A phenylalanine on a loop between two helices marks the binding site on the target, a PD-(D/E)XK nuclease domain-containing protein from Lachnospiraceae. The binder is a 117-residue nanobody, numbered sequentially along its chain rather than by an antibody scheme. All structures and binding effects here come from computation, not experiment.

Target sequence: MAEQFCQALFDGKAAEVESLLNLYLQMTVSVRDTFVRKSLKENFYHGILLGILSYKNDWRVSSNRESGEGFSDIVIEAGNAETGIVIEVKYTDEKKDLERDCRKALEQIRDKDYTQTLWKDGYKKMVQYGISFHLKQCCVMEEEMQRKRNREGALSSYNLL

Starting nanobody: QVQLVESGGGLVQPGGSLRLSCAASRSVSEFLIVGWYRQAPGKERESVASHNKMTGTDYADSVKGRFTISRDNAKNTVYLQMNSLKPEDTAVYYCTTFDLKRAEESWGQGTQVTVSS

Each mutant carries one swap and is compared with the template, the best design up to that point.

## Ser50 to Thr

The Ser50 to Thr mutant has a predicted affinity similar to the template's. In CDR2, Ser50 only grazes the target's Phe35, and threonine makes no lasting contact. The added methyl group seems to bring little, and the template is kept.

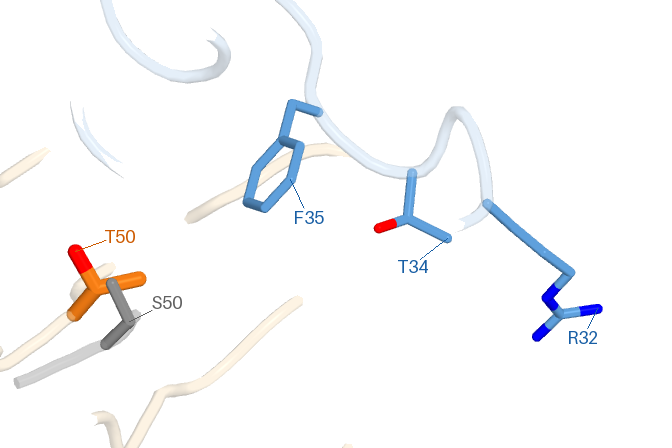
Ser50 to Thr near the target's Arg32, Thr34 and Phe35, with the old side chain gray, the new one orange and target residues blue. Dashes in these pictures mark polar contacts in a single prediction; the text follows the consensus of the predictions, so the two can differ.

## Glu105 to Leu

Given Glu105 to Leu, predicted binding drops. This CDR3 glutamate hydrogen-bonds to the target's Ser30, whereas the mutant cannot be placed reliably. Leucine has no polar group to offer, which may explain the loss.

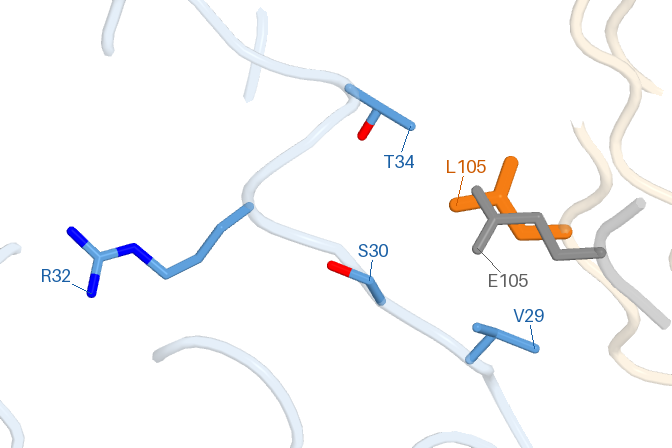
Glu105 to Leu beside the target's Val29, Ser30, Arg32 and Thr34.

## Ser50 to Gly

In the Ser50 to Gly mutant, modelled recognition of the target is far poorer. No dependable binding mode emerges, and serine's faint contact with the target's Phe35 hardly accounts for that. Glycine may instead loosen the start of CDR2.

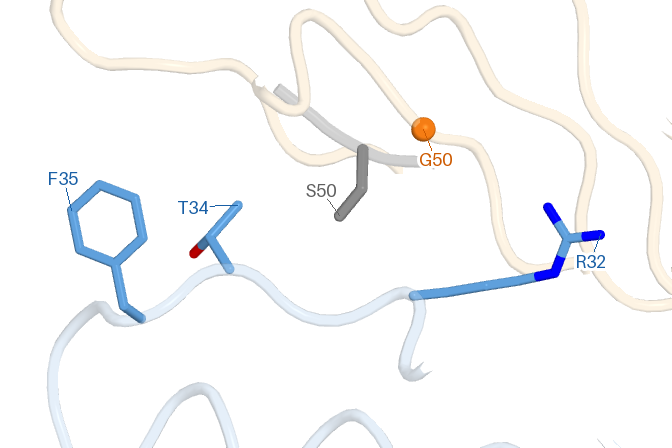
Ser50 to Gly with the target's Arg32, Thr34 and Phe35.

## Asn52 to Thr

Once Asn52 to Thr is introduced, the nanobody is predicted to be a much weaker binder. Asn52, in CDR2, just brushes the target's Gly47 and Ile48, and with threonine the complex becomes uncertain. Such light contacts leave the size of the loss unexplained.

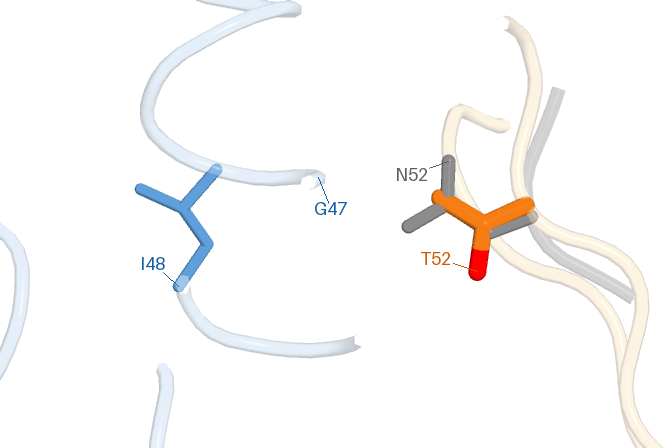
Asn52 to Thr next to the target's Gly47 and Ile48.

## Ala103 to Leu

The Ala103 to Leu mutant has higher predicted affinity and becomes the template. Alanine in CDR3 rests against the target's Tyr24 and Met27; leucine keeps both and also reaches Met1, plausibly filling this nonpolar patch more fully.

Elsewhere, the binder's Asn52 settles against the target's Gly47 and hydrogen-bonds to its backbone. In exchange, the binder's Met54 leaves Gly51, Phe98 leaves Tyr24, and Leu100 loses its backbone hydrogen bond to Tyr24.

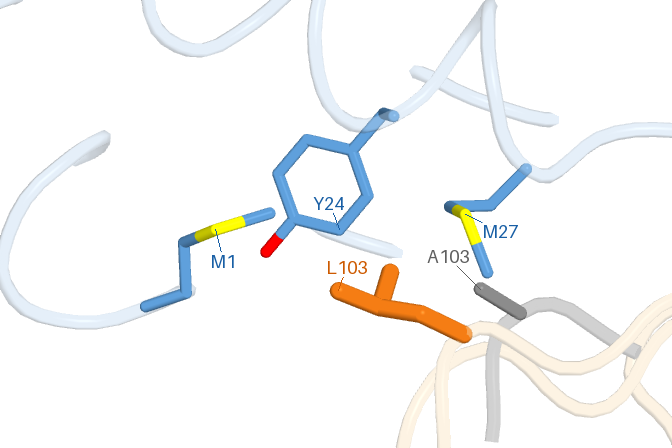
Ala103 to Leu among the target's Met1, Tyr24 and Met27.

## Glu105 to Ser

With Glu105 to Ser, computed binding rises, and the swap is carried forward alongside Leu103. Glutamate lies against the target's Val29 and hydrogen-bonds to the Ser30 backbone. Serine bonds to the Met27 backbone instead and touches Thr28 as well as Val29, suggesting that a short polar side chain fits this loop more closely.

The binder's framework Tyr37 also gains a hydrogen bond to the target's Asp33 backbone, and Ser50 now sits against Phe35.

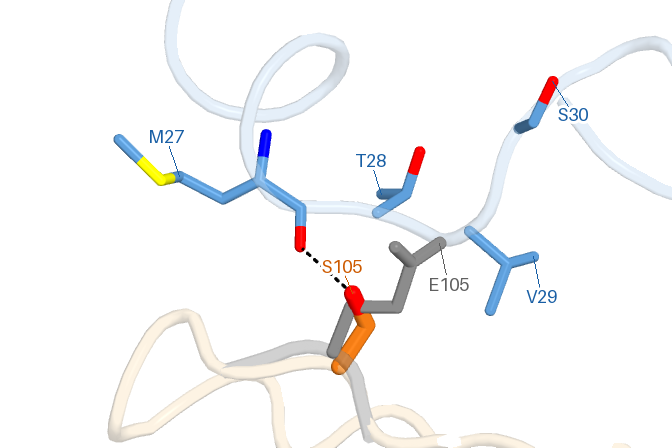
Glu105 to Ser along the target's Met27, Thr28, Val29 and Ser30.

## Leu32 to Ile

Predicted recognition is far poorer in the Leu32 to Ile mutant, which finds no convincing placement. Leu32, in CDR1, lies on the target's Gly51, where the lack of a side chain exposes the helix surface. Isoleucine is as large and as nonpolar but branches nearer the backbone, so shape probably matters here.

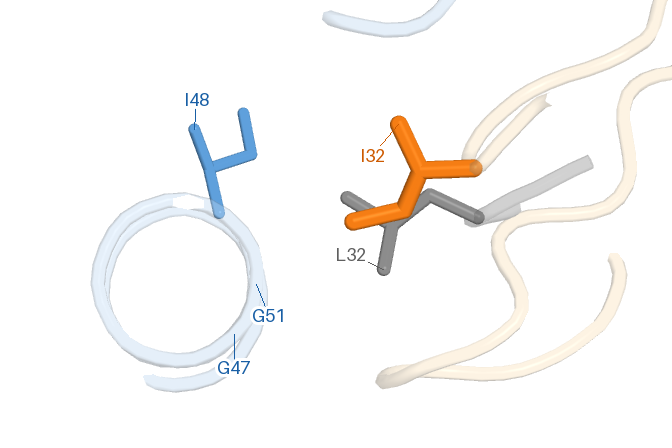
Leu32 to Ile facing the target's Gly47, Ile48 and Gly51.

## Asn52 to Ile

Asn52 to Ile makes the nanobody a weaker binder by prediction. Asparagine's contact with the target's Gly47, including the backbone hydrogen bond, gives way to isoleucine resting on Asn43 and Phe44, and the whole binder shifts.

The binder's Leu32 moves from Gly51 to Gly47, and Tyr37 loses Asp33. The target's Arg37 gains a salt bridge from Asp58 and a backbone hydrogen bond from Tyr59, but these apparently do not compensate.

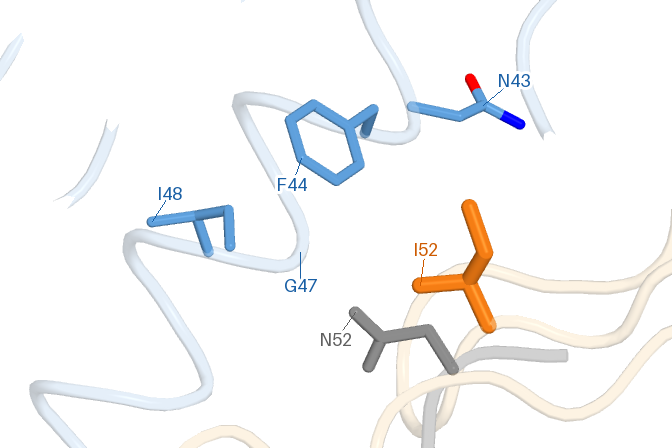
Asn52 to Ile with the target's Asn43, Phe44, Gly47 and Ile48.

## Ile33 to Trp

For the Ile33 to Trp mutant, predicted affinity is lower than the template's. Isoleucine in CDR1 contacts the target's Phe44, and tryptophan extends to Val29 as well. However, the binder's Tyr37 loses both its hydrogen bond and its packing with the target's Asp33, so the bulky ring may gain contact at a neighbor's expense.

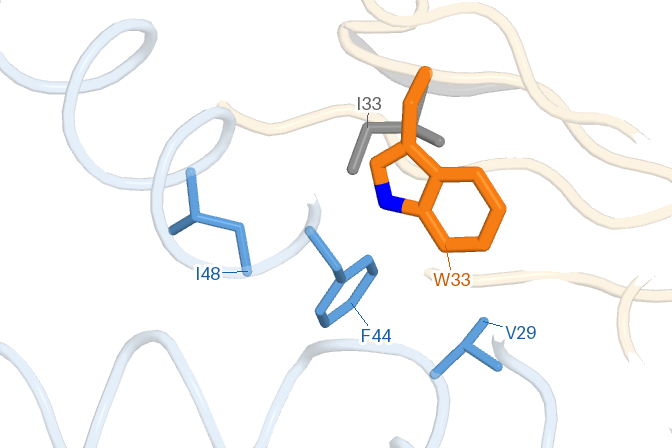
Ile33 to Trp near the target's Val29, Phe44 and Ile48.

## Asn52 to Gly

Modelled binding falls steeply with Asn52 to Gly, and the binder's position is left unresolved. Glycine removes the side chain that touches the target's Gly47 and bonds to its backbone. Since threonine and isoleucine also fare worse, the position seems to favor the particular reach and polarity of an amide.

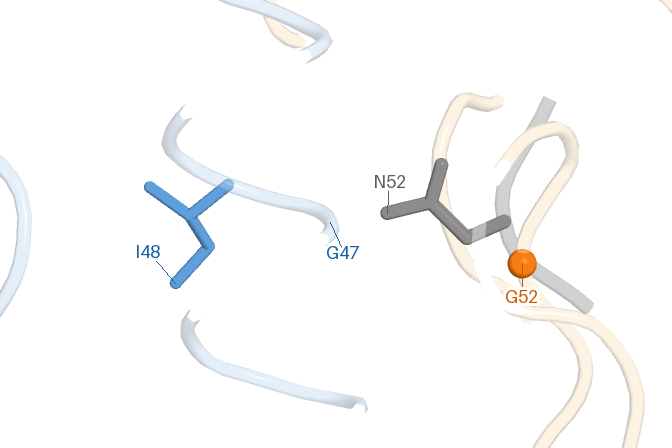
Asn52 to Gly beside the target's Gly47 and Ile48.

## Ser105 to Gly

In the Ser105 to Gly mutant, computed recognition is much poorer. Serine bonds to the target's Met27 backbone and nestles against Thr28 and Val29, while glycine yields no trustworthy complex. Smallness alone thus seems insufficient: glycine, like leucine, lacks a hydrogen-bonding side chain.

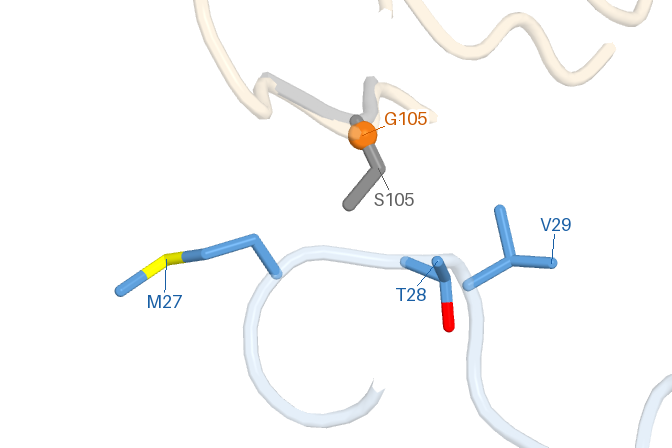
Ser105 to Gly, laid onto the template's pose, with the target's Met27, Thr28 and Val29.

## Leu32 to Arg

Once Leu32 becomes Arg, the nanobody is expected to bind far more weakly, and its placement is uncertain. A long, charged side chain replaces the leucine covering the target's Gly51, probably a poor match for this uncharged surface. Together with the isoleucine result, this suggests that both shape and chemistry count.

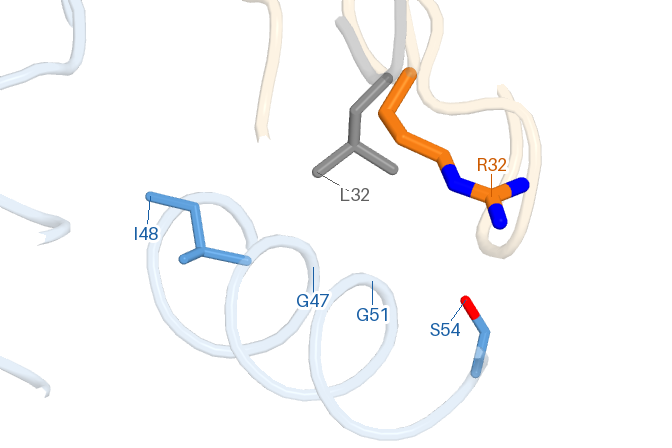
Leu32 to Arg, superposed on the template's pose, with the target's Gly47, Ile48, Gly51 and Ser54.

## Leu103 to Tyr

The Leu103 to Tyr mutant has far lower predicted affinity. Leucine fits among the target's Met1, Tyr24 and Met27, but tyrosine gives no reliable arrangement. A patch that favors leucine over alanine may still lack room for a rigid ring with a polar tip.

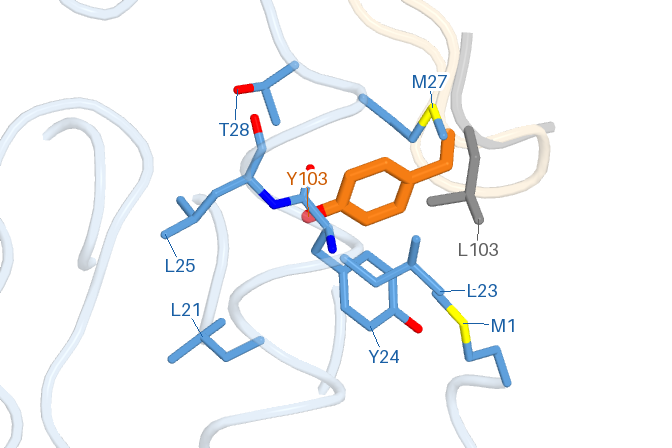
Leu103 to Tyr, overlaid on the template's pose, with the target's Met1, Leu21, Leu23, Tyr24, Leu25, Met27 and Thr28.

## Leu100 to Phe

Given Leu100 to Phe, predicted binding drops sharply, with no well-defined complex. Leu100, in CDR3, is lodged among the target's Tyr24, Gly51, Ile52 and Tyr55. Phenylalanine is also hydrophobic, so its larger, flatter shape is the likely difficulty.

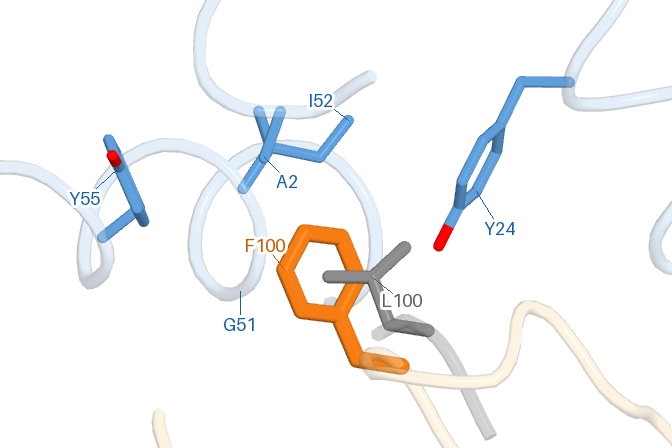
Leu100 to Phe amid the target's Ala2, Tyr24, Gly51, Ile52 and Tyr55.

## Asp58 to Gly

Modelled recognition is far poorer in the Asp58 to Gly mutant, whose docking is unreliable. This CDR2 aspartate forms a salt bridge with the target's Arg65 and leans on Phe35 and Leu40. Glycine removes charge and packing together and adds flexibility, so any of these could contribute.

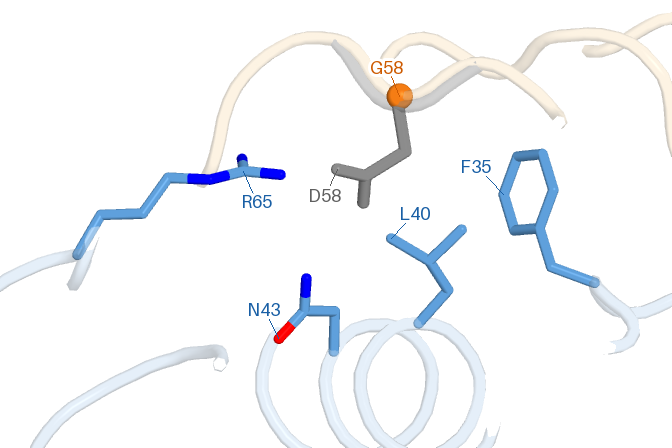
Asp58 to Gly, laid onto the template's pose, with the target's Phe35, Leu40, Asn43 and Arg65.

## Lys101 to Ser

With Lys101 to Ser, the nanobody is predicted to bind neither more tightly nor more weakly, and the template stays. The CDR3 lysine only skims the target's Tyr55, and serine has no steady partner. The binder's Thr57 gains a backbone hydrogen bond to Arg65, while Tyr37 loses its bond to Asp33. The lysine side chain appears to contribute little.

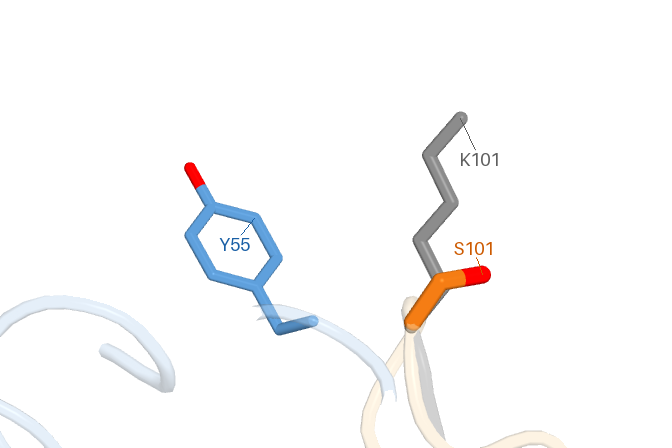
Lys101 to Ser next to the target's Tyr55.

## Ser50 to Leu

The Ser50 to Leu mutant has higher predicted affinity and replaces the template. Serine touches the target's Phe35 alone, whereas leucine spans Phe35 and Phe44. Its nonpolar side chain plausibly fills space between the rings that serine, or threonine in the earlier template, leaves open. The binder's Tyr37 meanwhile moves its hydrogen bond from the backbone of the target's Asp33 to that of Ser30.

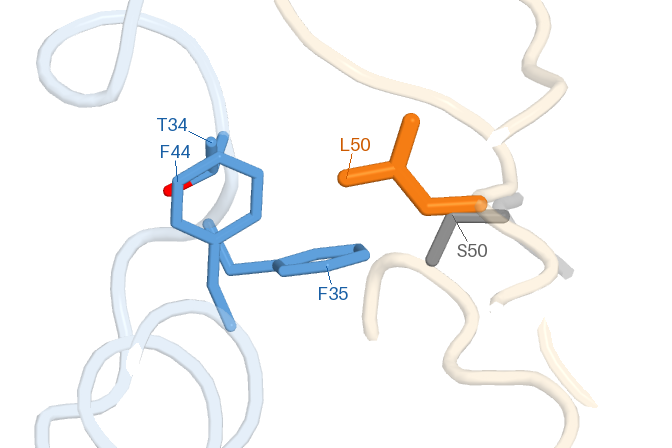
Ser50 to Leu with the target's Thr34, Phe35 and Phe44.

## The resulting design

The best design combines Ala103 to Leu, Glu105 to Ser and Ser50 to Leu. It is predicted to bind far better than the starting nanobody, and its interface is modelled with confidence.

Final nanobody: QVQLVESGGGLVQPGGSLRLSCAASRSVSEFLIVGWYRQAPGKERESVALHNKMTGTDYADSVKGRFTISRDNAKNTVYLQMNSLKPEDTAVYYCTTFDLKRLESSWGQGTQVTVSS

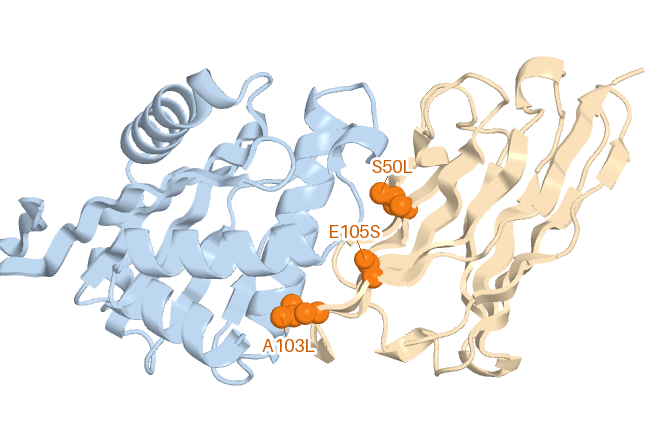
The final complex, with the target pale blue, the binder pale orange and side chains that differ from the start as orange spheres.

## What the target favors

The predictions favor aliphatic side chains of closely matched size on the target's nonpolar surfaces. In the binder, these are Leu50 against Phe35 and Phe44, Ile33 on Phe44, Leu32 over Ile48 and Gly51, Leu100 among Tyr24, Gly51, Ile52 and Tyr55, and Leu103 against Met1, Tyr24 and Met27.

They also favor short polar side chains with specific partners: the binder's Asn52 for the Gly47 backbone, Ser105 for the Met27 backbone, and Asp58 for Arg65 and Asn43. Binder position 101 tolerates either lysine or serine.

In the binder, the predictions argue against the aromatic rings tried at 33, 100 and 103, isoleucine or arginine at 32, threonine or isoleucine at 52, leucine at 105, and glycine at 50, 52, 58 or 105.